# Substitutions in a minibinder against a putative nucleotidyltransferase domain

The target is a putative nucleotidyltransferase domain protein from Vecturithrix granuli.

Target sequence: MTLNHEFVCILLKNTNTMVFIHKGTYPMKTQQSDAAYLPALPAHIQPQIAQIIRSFANDTKQLLHENIRAEYLFGSYATNRQTPQSDIDILIIVNHFTHDLQRQVSGLAADYSLKYDLYISPIVQDISAWEKNQYYHTLFYRDIIQQGIQL

Starting minibinder sequence: SVPPFIPRVYRRLQQAIDRVGGPEVQRYKRGVYRVYKKAKAEGWTNEQFAAELRKLLQKPPFRAVLEEVLAQ

Modelled complex:
Amino acid sequence: MTLNHEFVCILLKNTNTMVFIHKGTYPMKTQQSDAAYLPALPAHIQPQIAQIIRSFANDTKQLLHENIRAEYLFGSYATNRQTPQSDIDILIIVNHFTHDLQRQVSGLAADYSLKYDLYISPIVQDISAWEKNQYYHTLFYRDIIQQGIQL
Amino acid sequence: SVPPFIPRVYRRLQQAIDRVGGPEVQRYKRGVYRVYKKAKAEGWTNEQFAAELRKLLQKPPFRAVLEEVLAQ
């Protein structure tokens, strides 16, 4: 059995899903987008992209509720070094990491990339891992503290 | 636009890459996005998208990603 066969089987598996479970009335979570709760982003970020970042942050807060400890924009968008090809780098610190939580955040980021043709790169980190970064004063920790923008 | 299979596979691959993790797998996450963007811009079929993804994902670290996609 070759890797090609397995890969093709995996990719074709979903083309045979002809029954749409979501025909009509499957409930969606609230359609509100109230980015007014979030701090203003720096003026160097195009307003349309800033609104997308705020919307993503609001959605992750709704998804995570009390589990979210902090959320930061970092990298090129935080430091005015972004290009149209730059990732939108977001750190999300949570009290209790689970693989299901990672799956949901990764899916949400993918949905934004599909919708807005930009690339959101989320990092979800448990608070204990963040505290190790802090204790060791890693380059990552220093970048967030010095240059990150709280969302 | 592209057939619904393509964005669905993109989403599942992004989730699987993050689940499997590690620097070897993570470095290709943006590559999957670039393949999707090209498929969207050029109006690829499912078969064209799958073939291009296969070129990207043939390396041994991606066996775990493919297994994760099958599980979910």

All structures and effects on binding described here are inferred by computation, not observed in experiments.

## Binder helix 2 and the target's loops

Step 1 gives the binder glutamine in place of Ser1, phenylalanine in place of Tyr10 and tryptophan in place of Tyr33. Ser1 makes no lasting contact. In helix 1, Tyr10 rests on target Ala110 and Leu114; in helix 2, Tyr33 lies against target Ser113, Leu118 and Tyr119 and hydrogen-bonds to the backbone of Asp117 and Leu118. The combination is predicted to boost binding and becomes the baseline. Gln1 stays free, Phe10 keeps both partners, and Trp33 gives up the hydrogen bonds but lies against all four residues. Broader nonpolar contact may explain the gain, although no substitution is isolated.

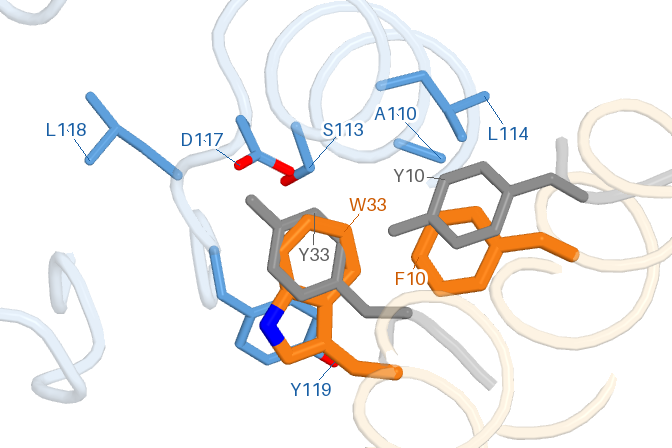
Tryptophan in place of Tyr33 and phenylalanine in place of Tyr10 near target Ala110, Leu114 and Tyr119, with old side chains gray, new ones orange and target residues blue. Each close-up shows one of several predicted models, with close polar atoms joined by dashes; the text follows the consensus of the predictions, so the two can differ.

Step 2 puts lysine in place of Arg30 and tyrosine in place of Lys37, which form salt bridges with target Asp87 and Asp117, respectively. Predicted affinity is much lower. The binder shifts, and Lys30 keeps its salt bridge, while Tyr37 touches Asp117 without offering a charge. That lost pairing is a plausible cause.

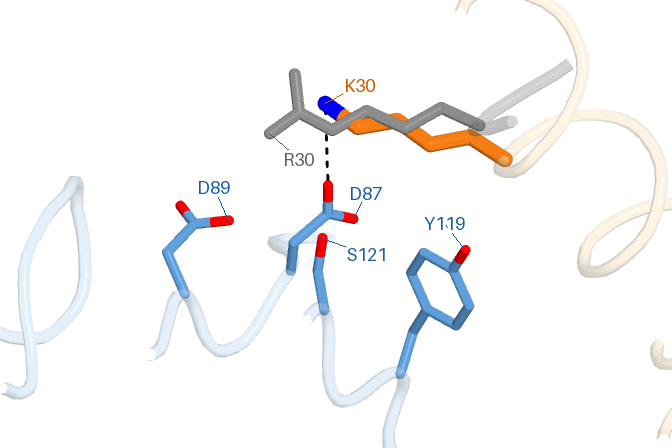
Lysine in place of Arg30, near target Asp87 and Tyr119.

Step 3 introduces aspartate in place of Gln14, tyrosine in place of Asp18 and serine in place of Arg30. The original residues hydrogen-bond to target Tyr119, hydrogen-bond to Ser106 and pair with Asp87, respectively. Together the substitutions are predicted to be neutral, and the baseline stands. In a shifted pose, Asp14 retains its hydrogen bond, Tyr18 touches only target Gln102, and Ser30 hydrogen-bonds to Asp87. The salt bridge thus seems replaceable, at least in this combination.

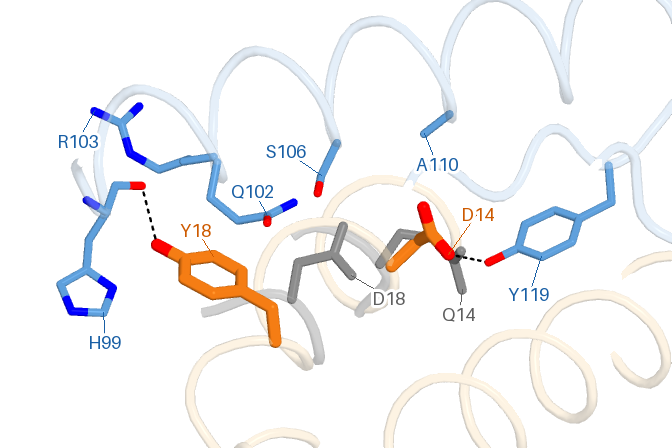
Tyrosine in place of Asp18 and aspartate in place of Gln14 near target Gln102, Ser106 and Tyr119, with the old binder laid onto the new pose.

Step 4 combines leucine in place of Phe10, tyrosine in place of Asp18 and glutamate in place of Arg30, altering the contacts with target Leu114, Ser106 and Asp87. This is predicted to weaken binding severely, and no reliable pose emerges. Since Tyr18 was tolerated in step 3, suspicion falls on the lost ring and the reversed charge.

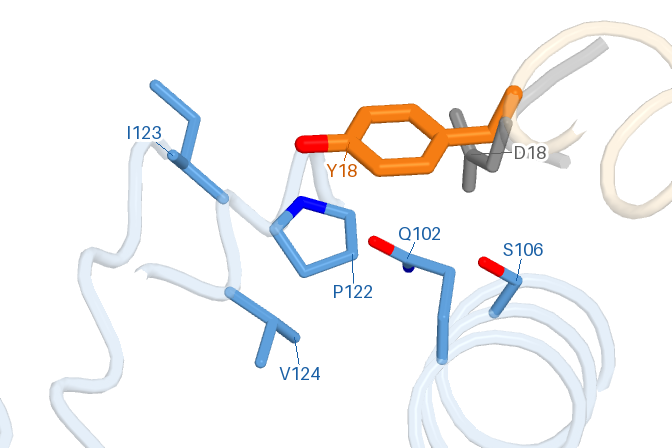
Tyrosine in place of Asp18, overlaid on the earlier pose near target Gln102 and Ser106.

Step 5 places glutamate in place of Arg30, phenylalanine in place of Tyr36 and lysine in place of Arg54. Arg30 pairs with target Asp87, Tyr36 touches Leu114, and Arg54, in helix 3, touches Leu3 and Asn4. The variant is predicted to diminish binding. The pose moves, with Phe36 still on Leu114, Lys54 disengaged and Glu30 close to Asp87. Repulsion between these two carboxylates probably contributes.

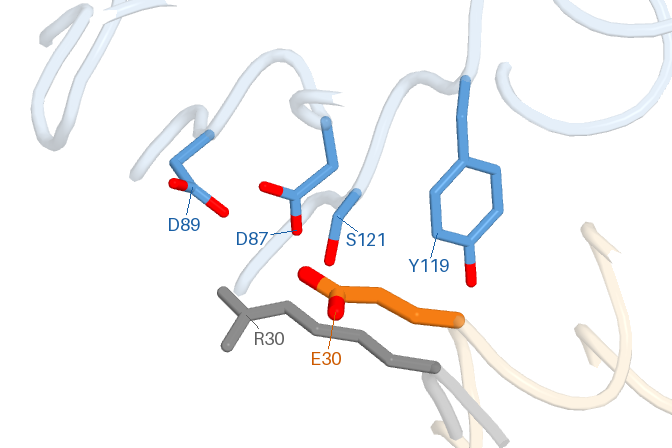
Glutamate in place of Arg30, near target Asp87 and Asp89.

## Binder helix 1 and the facing target helix

Step 6 uses asparagine in place of Gln15, phenylalanine in place of Tyr36 and methionine in place of Asn46. Gln15 hydrogen-bonds to the backbone of target Arg103 and lies along Ser106 and Gly107; Tyr36 touches Leu114, and Asn46 grazes Leu12. Predicted affinity is lower. Asn15 keeps the hydrogen bond but no longer reaches Ser106 or Gly107, and Phe36 leaves Leu114. These losses apparently outweigh the gains, which include Met46 settling on Leu12.

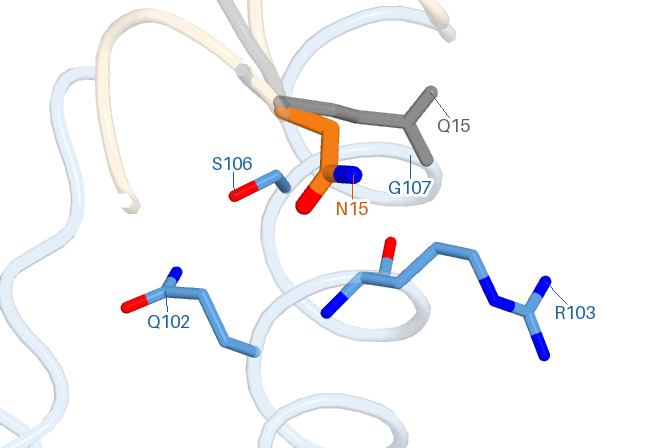
Asparagine in place of Gln15, near target Arg103, Ser106 and Gly107.

In step 7 the binder receives asparagine in place of Pro7, lysine in place of Phe10 and glutamate in place of Leu66. The first two originally touch target Leu114, and Leu66, in helix 4, touches Phe7. The set is predicted to be strongly deleterious, leaving the binder's position uncertain. Polar and charged groups would be costly to bury against these hydrophobic partners.

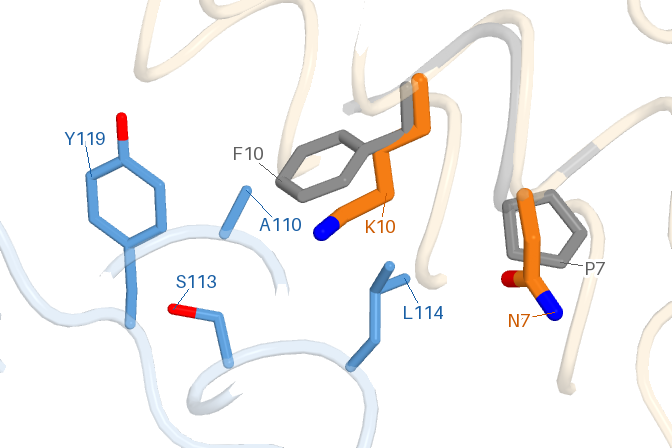
Lysine in place of Phe10 and asparagine in place of Pro7, overlaid on the earlier pose near target Ala110 and Leu114.

Step 8 brings methionine in place of Pro7, lysine in place of Asp18 and asparagine in place of Arg54. These positions meet target Leu114, Gln102 and Ser106, and Leu3 and Asn4, respectively. The changes are predicted to destabilize the complex greatly. Without a dependable pose the cause is unresolved, though losing proline's compact, rigid ring could matter.

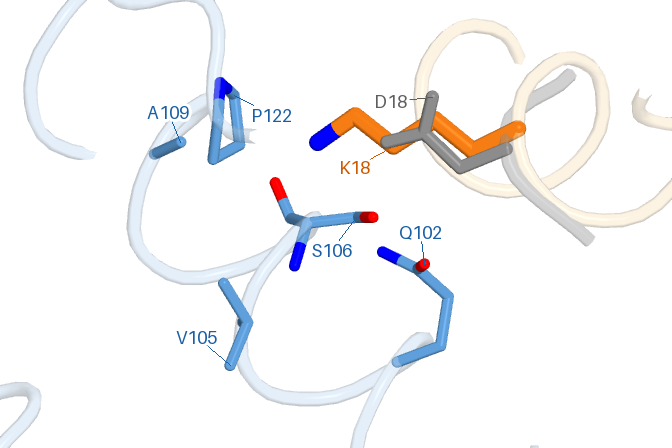
Lysine in place of Asp18, overlaid on the earlier pose near target Gln102 and Ser106.

## Position 33 and its neighbours in helix 2

Step 9 tests histidine in place of Lys29, aspartate in place of Trp33 and methionine in place of Ala50. Lys29 touches target Tyr119, Trp33 covers Ser113 and the Asp117 to Tyr119 stretch, and Ala50 touches Phe7. Predicted affinity falls sharply, with no trustworthy arrangement of the chains. Asp33 would remove a broad ring and bring negative charge near target Asp117.

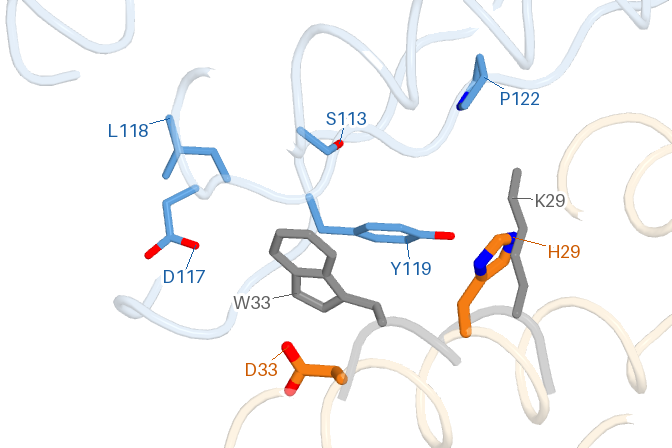
Aspartate in place of Trp33 and histidine in place of Lys29, overlaid on the earlier pose near target Asp117 and Tyr119.

Step 10 pairs leucine in place of Phe10 with valine in place of Trp33, replacing the rings on target Ala110 and Leu114 and on Ser113 to Tyr119. This is predicted to diminish binding greatly, and the pose is undetermined. Both replacements are hydrophobic, which suggests that size and shape also count at one or both positions.

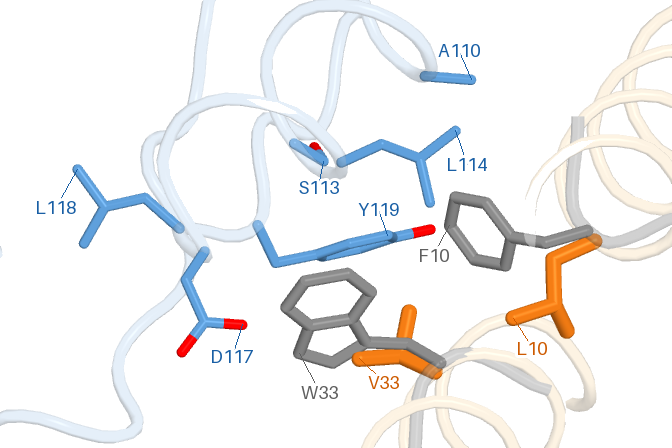
Valine in place of Trp33 and leucine in place of Phe10, overlaid on the earlier pose near target Ala110, Leu114 and Tyr119.

Step 11 sets leucine in place of Glu24 and arginine in place of Ala41, two helix 2 positions without lasting target contacts. The pair is predicted to strengthen binding and is carried forward as the new baseline. Neither new residue engages the target, but the pose shifts: binder Phe10 reaches target Ser113, and binder Gln26 and Lys29 hydrogen-bond to Ser121 and Ser106, while a few other contacts lapse. The effect appears indirect, and the contacts do not reveal how it arises.

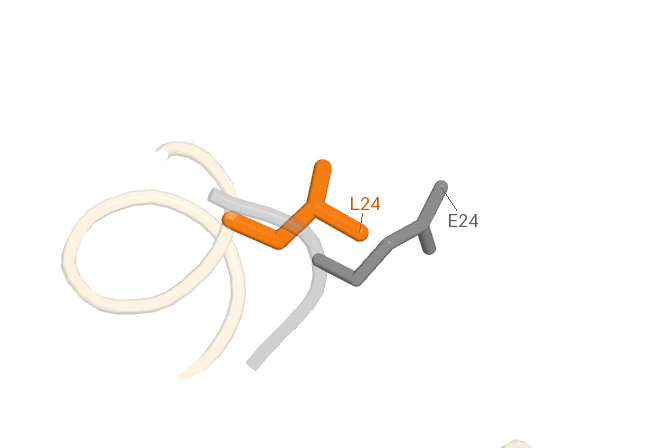
Leucine in place of Glu24, with no target residue close enough to be drawn.

Step 12 takes serine in place of Arg30, which pairs with target Asp87, and tyrosine in place of Lys37, which now simply touches Asp117. The result is predicted to be highly deleterious, and no pose is well defined. Ser30 was tolerated in step 3, whereas Tyr37 recurs from step 2, making position 37 the likelier cause.

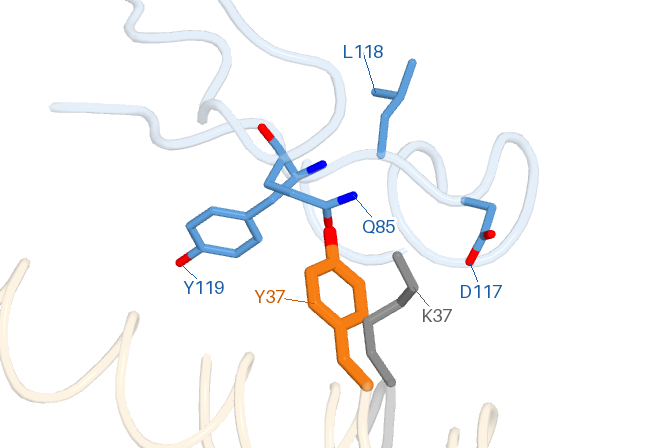
Tyrosine in place of Lys37, overlaid on the earlier pose near target Asp117.

Step 13 has tryptophan in place of Gln14, leucine in place of Lys29 and asparagine in place of Trp33. Gln14 and Lys29 hydrogen-bond to target Tyr119 and Ser106, and Trp33 covers the Asp117 loop. Predicted affinity is far lower, and the binder cannot be placed reliably. Both hydrogen bonds and the large ring at position 33 are probably forfeited together.

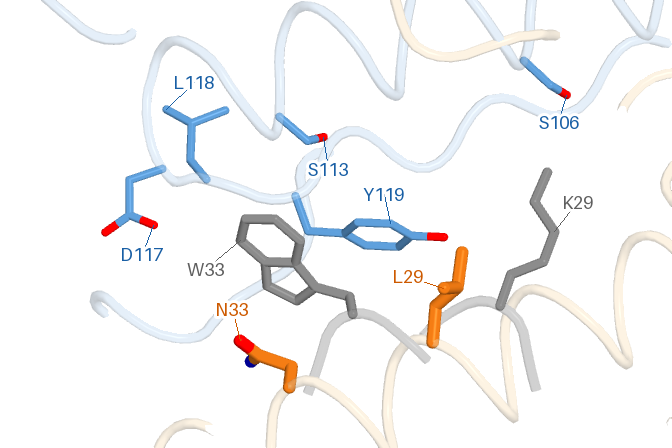
Asparagine in place of Trp33 and leucine in place of Lys29, overlaid on the earlier pose near target Ser106 and Tyr119.

Step 14 introduces tyrosine in place of Asp18, glutamate in place of Lys29 and histidine in place of Lys37. Asp18 and Lys29 both hydrogen-bond to target Ser106, and Lys37 touches Asp117. The combination is predicted to destabilize the complex markedly, with no credible pose. Removing two positive charges while adding glutamate may suit the nearby acidic loops poorly.

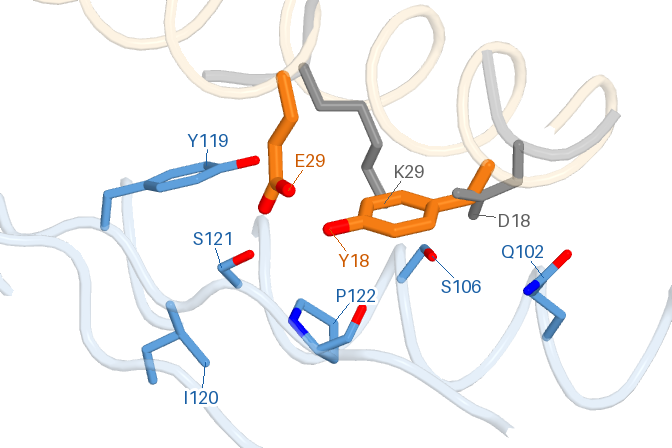
Tyrosine in place of Asp18 and glutamate in place of Lys29, overlaid on the earlier pose near target Gln102, Ser106 and Ser121.

## Polar contacts along both helices

Step 15 puts methionine in place of Arg11, lysine in place of Arg19 and isoleucine in place of Lys37. Arg11 lies over target Gly107 and Ala110 and forms a salt bridge with Asp111; Arg19 is free, and Lys37 touches Asp117. The changes are predicted to weaken binding greatly. The pose is unresolved, but two target aspartates would plausibly lose positive neighbours.

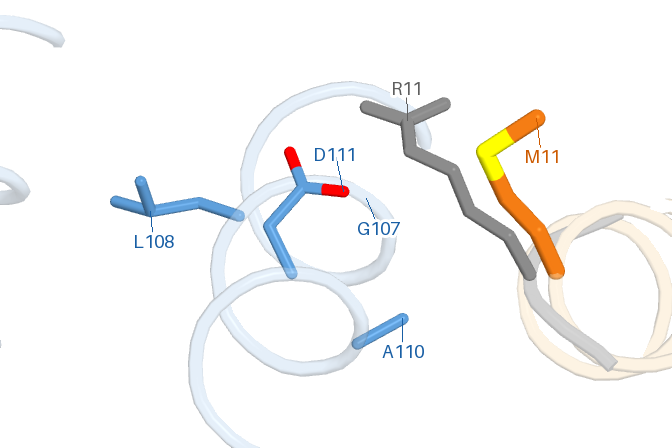
Methionine in place of Arg11, overlaid on the earlier pose near target Gly107, Ala110 and Asp111.

Step 16 combines aspartate in place of Gln15, which spans target Arg103, Ser106 and Gly107, with phenylalanine in place of Trp33 on the Asp117 loop. Predicted affinity drops steeply. Phe33 keeps the same partners, whereas Asp15 touches only Arg103 and loses the backbone hydrogen bond. Binder Pro7 and Lys37 also lose their contacts. Aspartate cannot donate that hydrogen bond, which points to position 15, although the smaller ring may contribute.

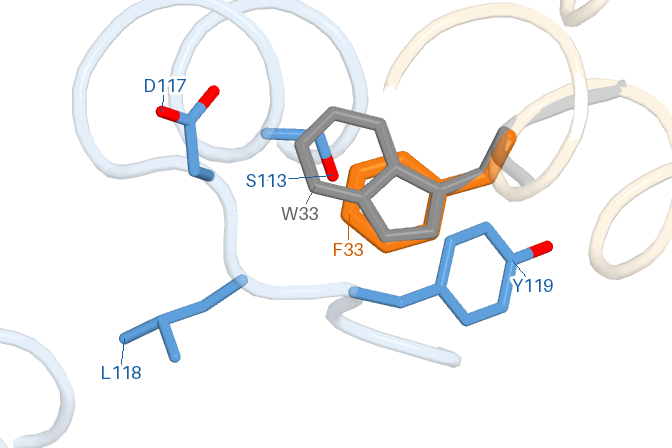
Phenylalanine in place of Trp33 near target Ser113, Asp117 and Tyr119, with the old binder laid onto the new pose.

Step 17 gives the binder threonine in place of Gln15, serine in place of Asp18 and glutamine in place of Tyr36. The originals engage target Arg103, Ser106 and Leu114, respectively. This is predicted to be very deleterious, and no convincing pose is found. The shorter side chains may fall short of the target helix, and glutamine offers Leu114 less nonpolar surface.

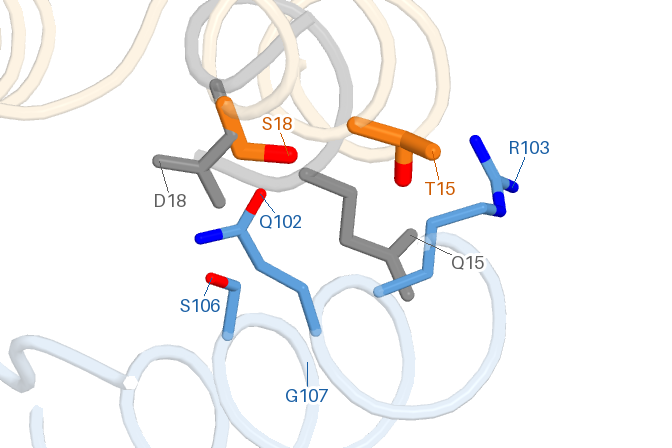
Serine in place of Asp18 and threonine in place of Gln15, overlaid on the earlier pose near target Arg103 and Ser106.

Step 18 places lysine in place of Trp33 and aspartate in place of Lys37, both of which touch target Asp117. The pair is predicted to diminish binding severely. In a shifted pose, Lys33 forms a salt bridge with Asp117, but Asp37 sits near that same carboxylate, and binder Gln14 loses target Tyr119. The new bridge apparently cannot offset the repulsion and the missing ring.

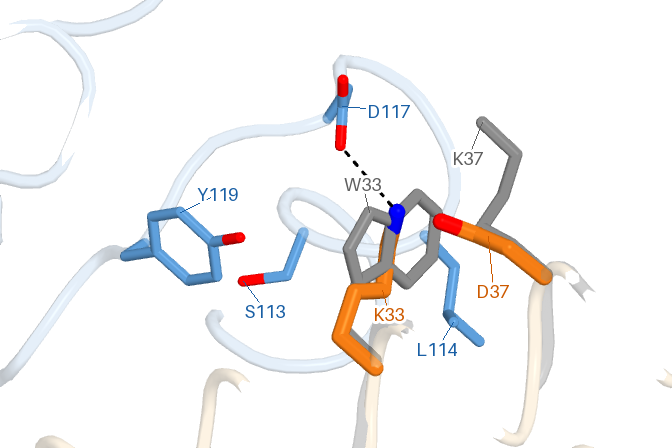
Lysine in place of Trp33 and aspartate in place of Lys37 near target Leu114, Asp117 and Tyr119, with the old binder laid onto the new pose.

## What the target wants from a binder

The best design is the baseline from step 11, carrying Gln1, Phe10, Leu24, Trp33 and Arg41. Its interface is modelled with confidence, and its predicted affinity is much higher than that of the starting design.

Final sequence: QVPPFIPRVFRRLQQAIDRVGGPLVQRYKRGVWRVYKKAKREGWTNEQFAAELRKLLQKPPFRAVLEEVLAQ

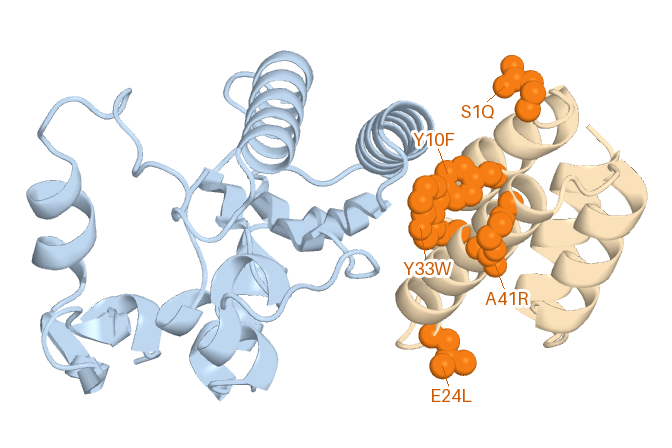
The whole final complex, with the target pale blue, the binder pale orange and side chains that differ from the start as orange spheres.

Because substitutions always came in groups, preferences at single positions remain inferences. The predictions favor a nonpolar centre, with binder Pro7, Phe10 and Tyr36 around target Leu114 and a large aromatic ring at position 33 against Ser113 and Asp117 to Tyr119. Around it they favor positive side chains: binder Arg11 facing target Asp111, and Lys37 and Lys40 facing Asp117. Binder position 30 suits arginine opposite Asp87, though a hydrogen-bonding serine can be tolerated.

Binder position 15 appears to need glutamine's length and its hydrogen bond to the target Arg103 backbone. Binder Gln14, Asp18, Gln26 and Lys29 add hydrogen bonds to target Tyr119, Ser106 and Ser121, with some latitude at positions 14 and 18. The predictions disfavor nonaromatic residues at binder positions 10 and 33, shorter side chains at 15, replacement of Lys37, and acidic residues facing target Asp87 or Asp117.